# Nanobody mutations against a RelE/StbE family toxin

The target was a bacterial addiction module toxin of the RelE/StbE family.

Target sequence: MNYSIIFSKKALKQLKKLDKYTASLITGWLRKNIEGCTDPRQYGKGLTSNRSGEWRYRVGNYRVIAEIKDEQVIVLVVAIGHRSNIYEKQ

Starting nanobody, numbered sequentially rather than by an antibody scheme: QWQLVESGGGLVQAGGSLRLSCTASGFTFSDYAMGWYRQTAGNEREWVAFIQDVIGAFYADSVKGRFTISRDNAKNTVYLQMNSLKPEDTAVYYCAAVYHDDPSLSHWGQGTPVTVSS

The predicted pose of the binder on its target:
């Protein structure tokens, strides 16, 4: 099974607020490591304290919060933010 | 109430090209990532390509450089241009619409068969 990446509307808005270089680094990392992968949990860390079982990837000083939808074979990116901000409202 | 209507499948020789189309109705097209899966006999469906507005296209490694996905929001249509086709591309191709905020709310077409002969 190969996973595809989908961005939520919230994540798309967050990505658009970043400078172009930072947005390219984040999307480039996802394209290289997660797009088409068979194990989306190979990278990152589970956020088991959240009700959704969210997953976190690290890209430089930024964090990518995802929901891994195994039944649909999709990694849904739900939030993107700087490491200092991303955990304040978890 | 919703529909996904696929067309453009068929028989083609290796090295050839086909263009698949999928027209959507009954839902807000811009709220969905549009894409294609394919399935060979006895295997699970595999993702081929998706396209989201703003982000652009994502492709499975097996089709990168050969397949191009595009969408026309005015016509509620997604296309898959398949070039340099190989016998391994033989499959039933399914159009998919995946809701951006909840992928469990996905829609699937009935499929269009593609056969690539050597």
């Amino acid at each position: 099974m190969n996973y595809s990446i989908i961005f939520s509307k919230k994540a798309l808005k967050q990505l658009k607020k970043l400078d172009k270089y930072t947005a390219s680094l984040i999307t480039g990392w996802l394209r290289k490591n997660i797009e088409g992968c068979t194990d989306p949990r190979q990278y990152g860390k589970g956020l088991t304290s959240n009700r959704s079982g969210e997953w976190r990837y690290r890209v430089g000083n930024y964090r990518v919060i995802a929901e891994i939808k195994d039944e649909q074979v999709i990694v849904l990116v739900v939030a993107i933010g700087h490491r200092s901000n991303i955990y304040e409202k978890q | 109430q919703w529909q996904l209507v696929e067309s453009g499948g068929g028989l083609v020789q290796a090295g050839g090209s086909l263009r698949l189309s999928c027209t959507a109705s009954g839902f807000t097209f811009s709220d969905y990532a549009m894409g294609w899966y394919r399935q060979t006999a006895g295997n699970e469906r595999e993702w081929v390509a998706f396209i989201q507005d703003v982000i652009g296209a994502f492709y499975a490694d097996s089709v990168k450089g050969r397949f191009t996905i595009s969408r026309d929001n005015a016509k509620n249509t997604v296309y898959l241009q398949m070039n340099s086709l190989k016998p391994e591309d033989t499959a039933v191709y399914y159009c998919a619409a995946v809701y951006h905020d909840d992928p469990s709310l996905s829609h699937w077409g009935q499929g269009t068969p593609v056969t690539v002969s050597s």

All structures and binding outcomes described here were predicted by a model, and none was measured in an experiment.

## V to E at position 54 and V to G at position 98

With these two mutations, predicted binding was weaker than for the starting design. The binder's V54, in CDR2, had rested against target K16, and its V98, in CDR3, against target I74. The candidate could not be placed reliably on the target. Glutamate might have paired with the lysine, while glycine removed a hydrophobic side chain, but their effects could not be separated.

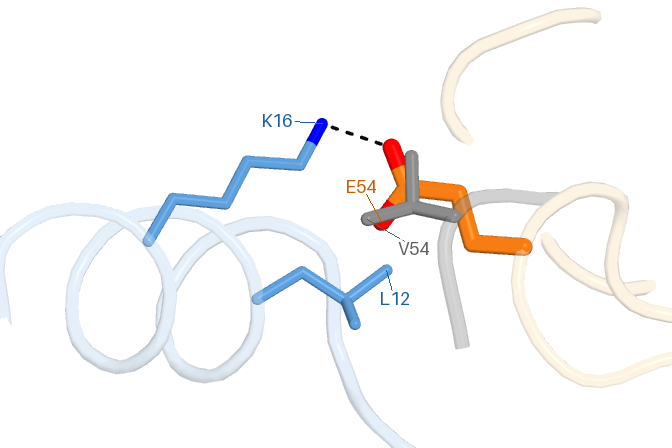
V to E at position 54, with the old side chain in gray, the new one in orange, and target L12 and K16 in blue. Dashes in these pictures mark polar contacts in a single prediction; the description keeps to bonds found in a majority of the models.

## I to M at position 55

Methionine at this CDR2 position was predicted to impair binding. Isoleucine had lain against target F7 and L12, with its backbone hydrogen-bonded to target R31. No dependable pose emerged for the mutant. Methionine is also hydrophobic, but its longer, more flexible chain may have fitted this patch less well.

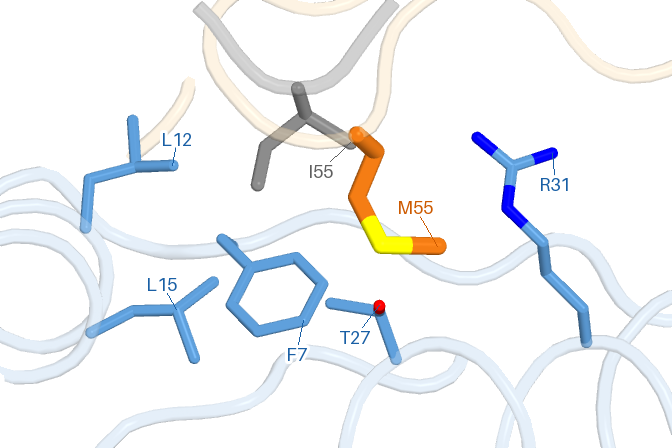
I to M at position 55, beside target F7, L12, L15, T27 and R31.

## Q to A at position 52

Predicted affinity fell when alanine replaced this CDR2 glutamine. The binder's Q52 had done two jobs, packing against target I6 and F7 and hydrogen-bonding to the backbone of F7. The candidate's placement was uncertain, but a methyl group has neither glutamine's reach nor its amide, which plausibly explained the loss.

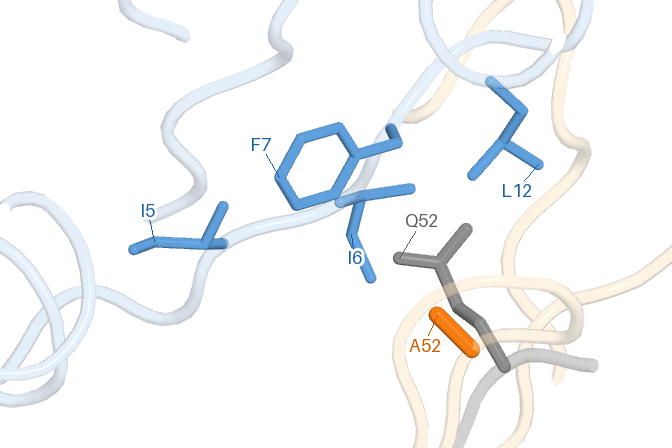
Q to A at position 52, laid onto the earlier design's pose, with target I5, I6, F7 and L12.

## Q to W at position 52

Tryptophan at the same position made the modelled interaction weaker. The model found no convincing arrangement to replace glutamine's contacts with target I6 and F7. Since both a smaller and a larger residue had lost ground, shape and hydrogen-bond geometry probably mattered more than hydrophobic area.

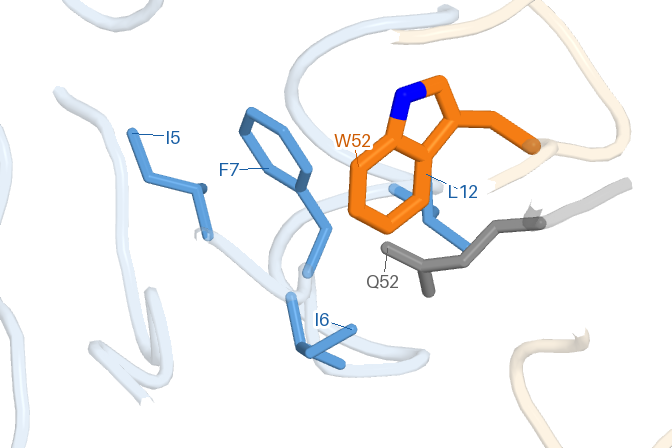
Q to W at position 52, near target I5, I6, F7 and L12.

## F to N at position 50

Asparagine at this CDR2 position made predicted binding far stronger, and the candidate replaced the start as the best design so far. Phenylalanine had leaned on S4 and I6 in a target strand, whereas asparagine hydrogen-bonded to the backbone of I5 between them. An exposed strand backbone offers polar groups that an amide can satisfy and a phenyl ring cannot, a likely reason for the gain.

Elsewhere, binder K64 gained a salt bridge to target E35 and binder V98 came against target I6, while binder D31 lost its salt bridge to target K9. N50 was carried forward.

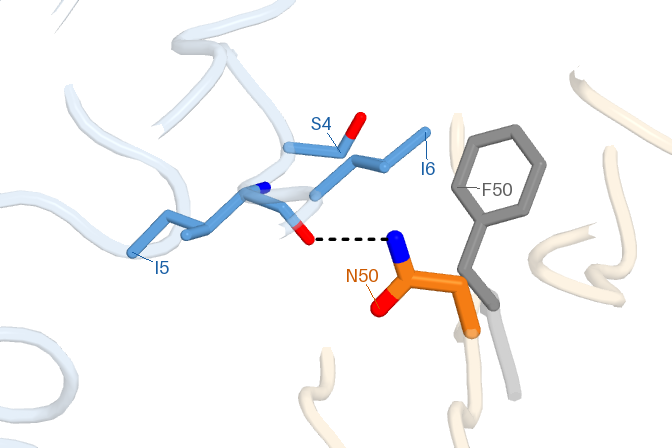
F to N at position 50, alongside target S4, I5 and I6.

## Q to W at position 52, with N50 present

On the new background, tryptophan sharply reduced predicted binding. Binder Q52 had still been touching target I6 and F7 and bonding to the F7 backbone, and its replacement again left the pose unresolved. The neighboring bond from binder N50 apparently did not make the glutamine dispensable.

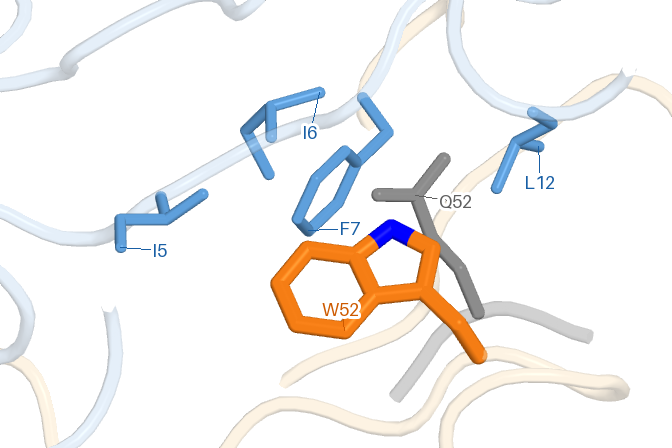
Q to W at position 52, shown with target I5, I6, F7 and L12.

## F to Y at position 58

Adding a hydroxyl to this CDR2 ring made the modelled interaction much weaker. Phenylalanine had contacted target I5, F7, R31 and E35, but tyrosine kept only R31 and E35. Binder Y59 and K64 also lost their bonds to target E35, and binder V98 left target I6, although the salt bridge from binder D31 to target K9 returned. The hydroxyl may have been hard to bury among hydrophobic residues, displacing the ring and its neighbors.

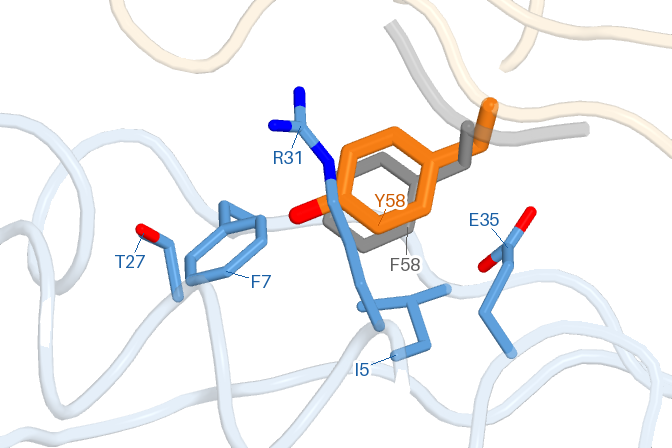
F to Y at position 58, among target I5, F7, T27, R31 and E35.

## S to N at position 104

This CDR3 mutation lowered predicted affinity. Serine had only grazed Q72 in a target loop, while asparagine formed a hydrogen bond to it. The contacts did not explain the decline, though in general a new bond need not help when both partners could otherwise bond to water.

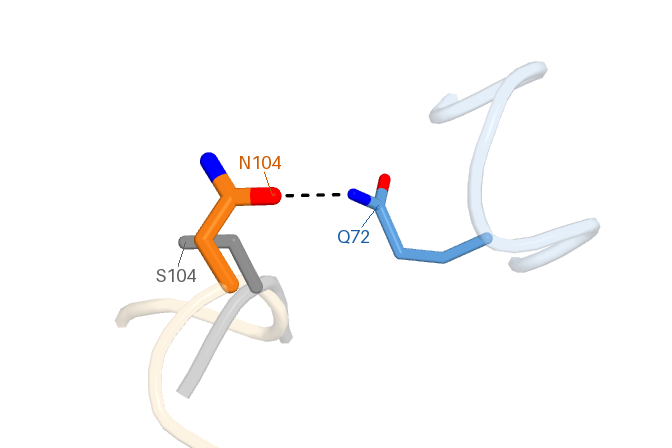
S to N at position 104, next to target Q72.

## Q to Y at position 52 and H to P at position 100

Together these mutations were predicted to impair binding severely. Binder Y52 hydrogen-bonded to the backbone of target I5 and F7, and packed against F7 and L12 where glutamine had met I6 and F7. In CDR3, proline traded histidine's contacts with target S8 and K9 for target I6.

Binder Y37 gained a hydrogen bond to target S4, but binder F58, D101 and P103 lost their respective contacts with target I5, K9 and K69. These scattered losses may have outweighed the local gains, though neither mutation could be blamed from this candidate alone.

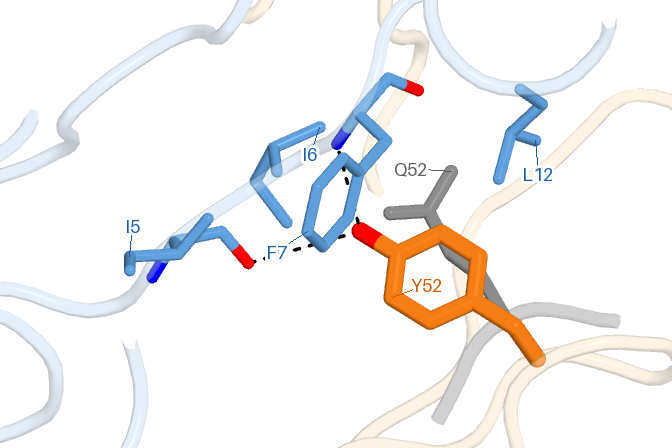
Q to Y at position 52, with target I5, I6, F7 and L12.

## V to I at position 98 and S to D at position 104

Predicted binding was reduced by this pair. Isoleucine kept valine's contact with target I6 and also reached target I74, while aspartate turned serine's faint touch on target Q72 into a hydrogen bond. Both changes looked favorable, so the contacts left the result unexplained.

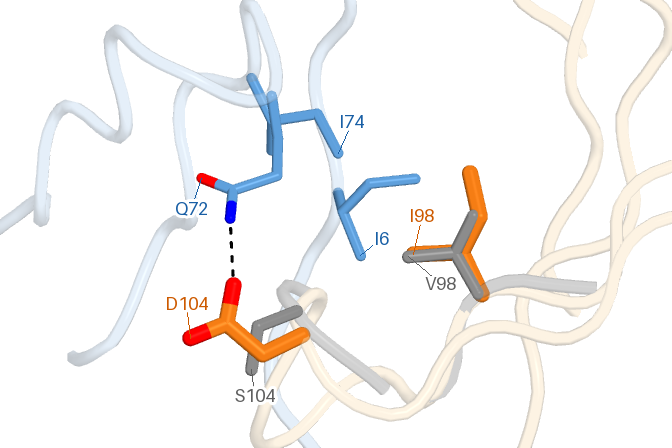
V to I at position 98 and S to D at position 104, with target I6, Q72 and I74.

## Q to Y at position 52

With tyrosine alone, predicted affinity fell steeply. Glutamine's hold on target I6 and F7 gave way to a complex the model could not settle. Tyrosine was therefore enough to cause a large loss without the proline, supporting the inference that this site suited a slim amide.

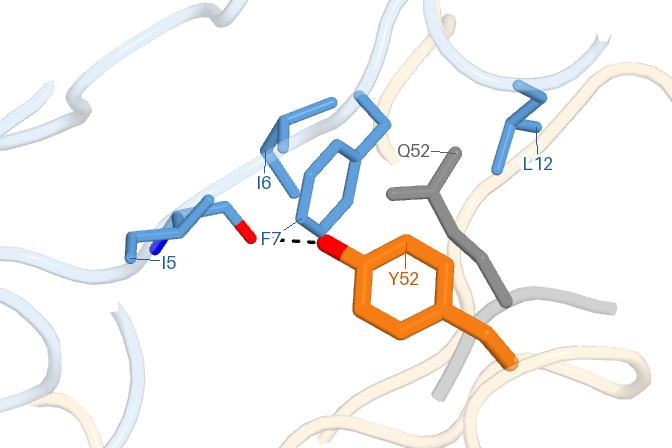
Q to Y at position 52, beside target I5, I6, F7 and L12.

## Y to F at position 59

Removing this CDR2 hydroxyl left predicted binding essentially unchanged, and the mutation was not kept. Both residues hydrogen-bonded to target E35 through their own backbone, which probably explained why the hydroxyl mattered so little.

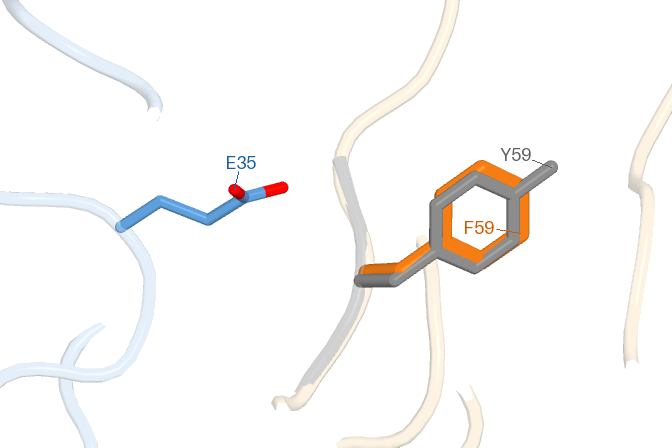
Y to F at position 59, near target E35.

## D to S at position 101

The modelled interaction got weaker with serine at this CDR3 position. Aspartate had hydrogen-bonded to the backbone of target K9, whereas serine merely brushed target L76. K9 lay at the beginning of a target helix, where free backbone NH groups often welcome a carboxylate. Serine, shorter and uncharged, was probably a poorer partner.

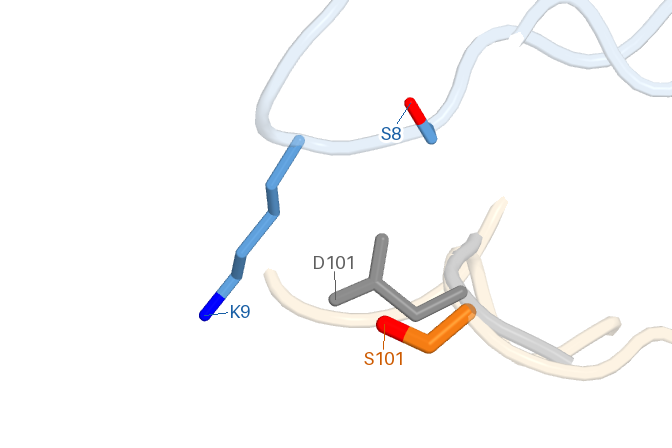
D to S at position 101, with target S8 and K9.

## D to K at position 101

Reversing the charge made predicted binding far weaker. Aspartate had bonded to the backbone of target K9, but the lysine candidate had no trustworthy pose. A lysine side chain cannot accept that hydrogen bond, and it may also have been repelled by the target's nearby lysines.

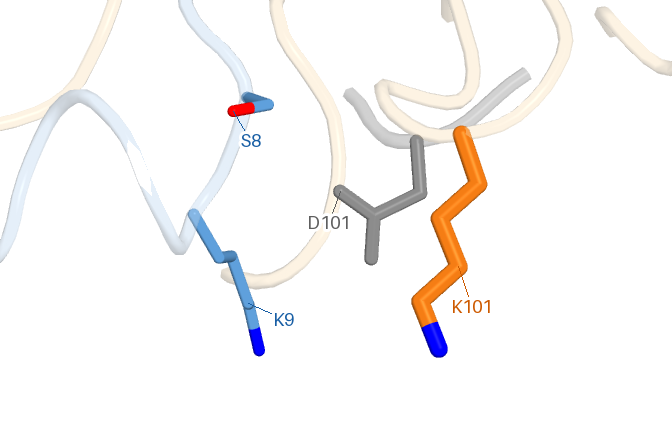
D to K at position 101, beside target S8 and K9.

## H to Q at position 100 and S to Q at position 106

Predicted affinity rose with these CDR3 mutations, and both entered the best design so far. Histidine had packed against target S8 and K9, while binder Q100 made only light contact with those residues and with target I6, F7, L12 and L76. Binder Q106 skimmed target Q72 and I74, where serine had made no consistent contact. The salt bridge between binder D31 and target K9 also reappeared. It may have contributed, but the credit could not be assigned to either mutation.

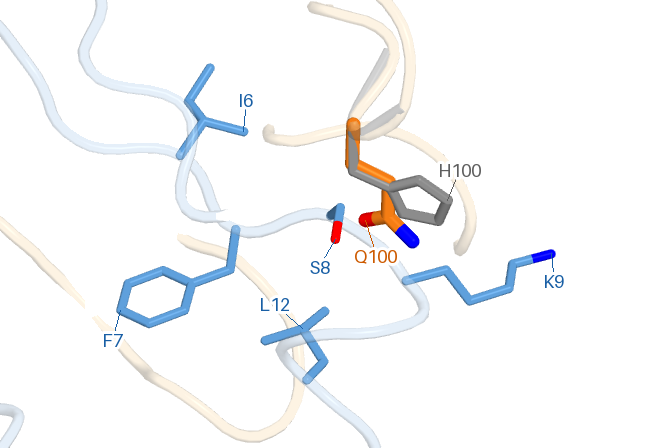
H to Q at position 100, near target I6, F7, S8, K9 and L12.

## S to Q at position 104

Predicted binding stayed about level with glutamine here, so serine was retained. Each made only glancing contact with target Q72. Binder W47 picked up target N2 and binder I55 lost target L15, with no evident net effect.

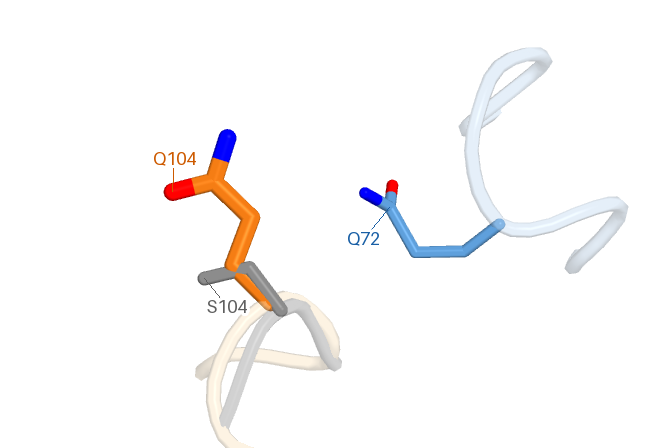
S to Q at position 104, alongside target Q72.

## D to Y at position 101

Tyrosine was predicted to impair binding greatly. It removed the aspartate that had bonded to the backbone of target K9, and the binder's position became uncertain. Small polar, positive and aromatic replacements had now all fallen short, suggesting a preference for a compact, negatively charged acceptor.

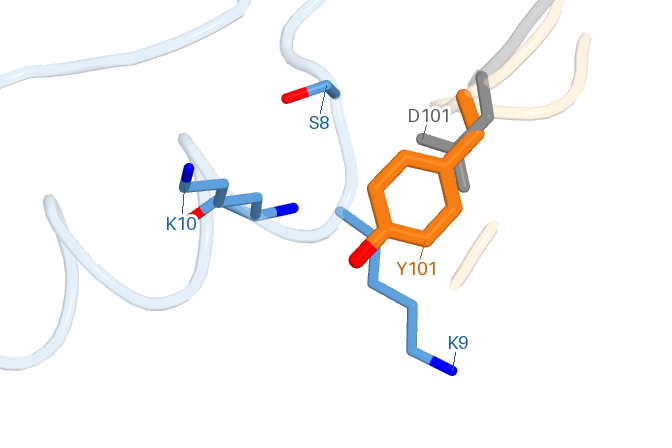
D to Y at position 101, with target S8, K9 and K10.

## N to F at position 50 and Q to G at position 100

The modelled interaction became much weaker with this pair. Binder N50 had bonded to the backbone of target I5, and binder Q100 had lightly touched the region around target S8 and K9. No reliable complex was obtained. The loss agreed with the earlier advantage of asparagine over phenylalanine, although glycine could also have loosened CDR3.

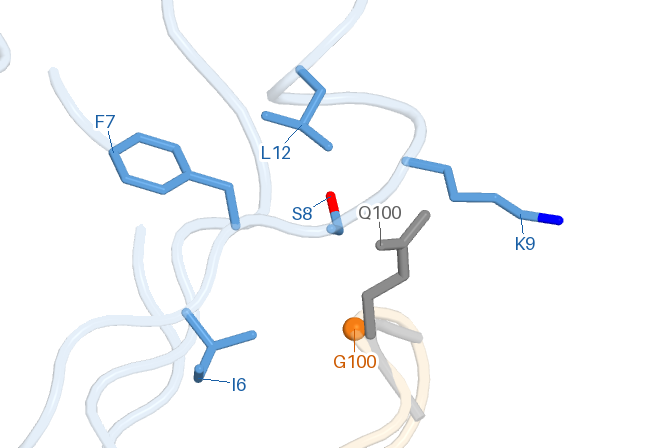
Q to G at position 100, near target I6, F7, S8, K9 and L12.

## I to V at position 55

Shortening this side chain by one carbon improved predicted binding, and the mutation was kept. Valine preserved the packing against target F7, L12 and L15 but gave up target T27. It also regained the backbone hydrogen bond to target R31, present at the start but absent from the best design so far. Together with the methionine result, this suggested that a compact, branched residue let CDR2 seat more comfortably.

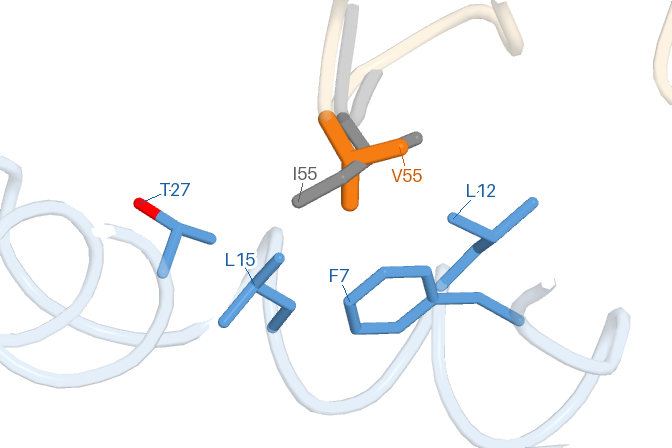
I to V at position 55, among target F7, L12, L15 and T27.

## The overall best design

The best candidate carried F to N at position 50, I to V at position 55, H to Q at position 100 and S to Q at position 106. Its predicted binding was far stronger than that of the start, and its interface was modelled with confidence.

Final sequence: QWQLVESGGGLVQAGGSLRLSCTASGFTFSDYAMGWYRQTAGNEREWVANIQDVVGAFYADSVKGRFTISRDNAKNTVYLQMNSLKPEDTAVYYCAAVYQDDPSLQHWGQGTPVTVSS

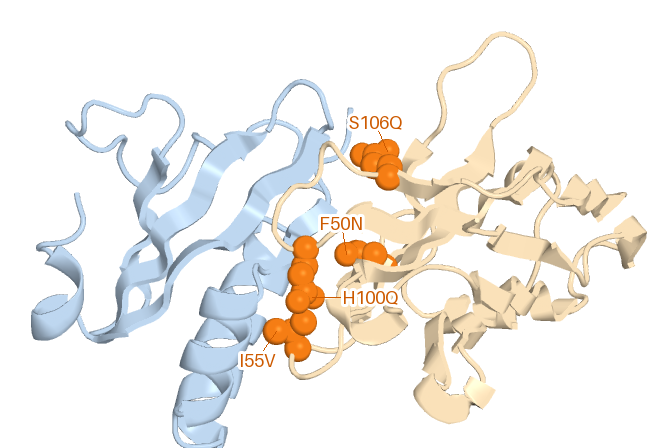
The whole final complex, with the target in pale blue, the binder in pale orange, and side chains that differ from the start as orange spheres.

## What this target wanted from a binder

The predictions favored polar side chains able to bond to the target's backbone: binder N50 to target I5, Q52 to target F7, and D101 to target K9. Beside these they favored closely fitting hydrophobic groups, with binder V55 against target F7, L12 and L15, and binder F58 reaching target I5 and F7.

Binder A33 and V98 covered target I6, V54 met target L12 and K16, and P103 lay against target K69, I74 and L76. Binder W47, K64 and the backbone of Y59 engaged target E35. Most of these supporting positions were never varied alone, and the glutamines at binder positions 100 and 106 were favored only as a pair.

In the binder, the predictions disfavored phenylalanine at 50, alanine or large aromatics at 52, methionine at 55, tyrosine at 58 and every tested replacement of D101. An added hydrogen bond from position 104 to target Q72 brought no predicted benefit, so extra contacts alone were a poor guide to a better design.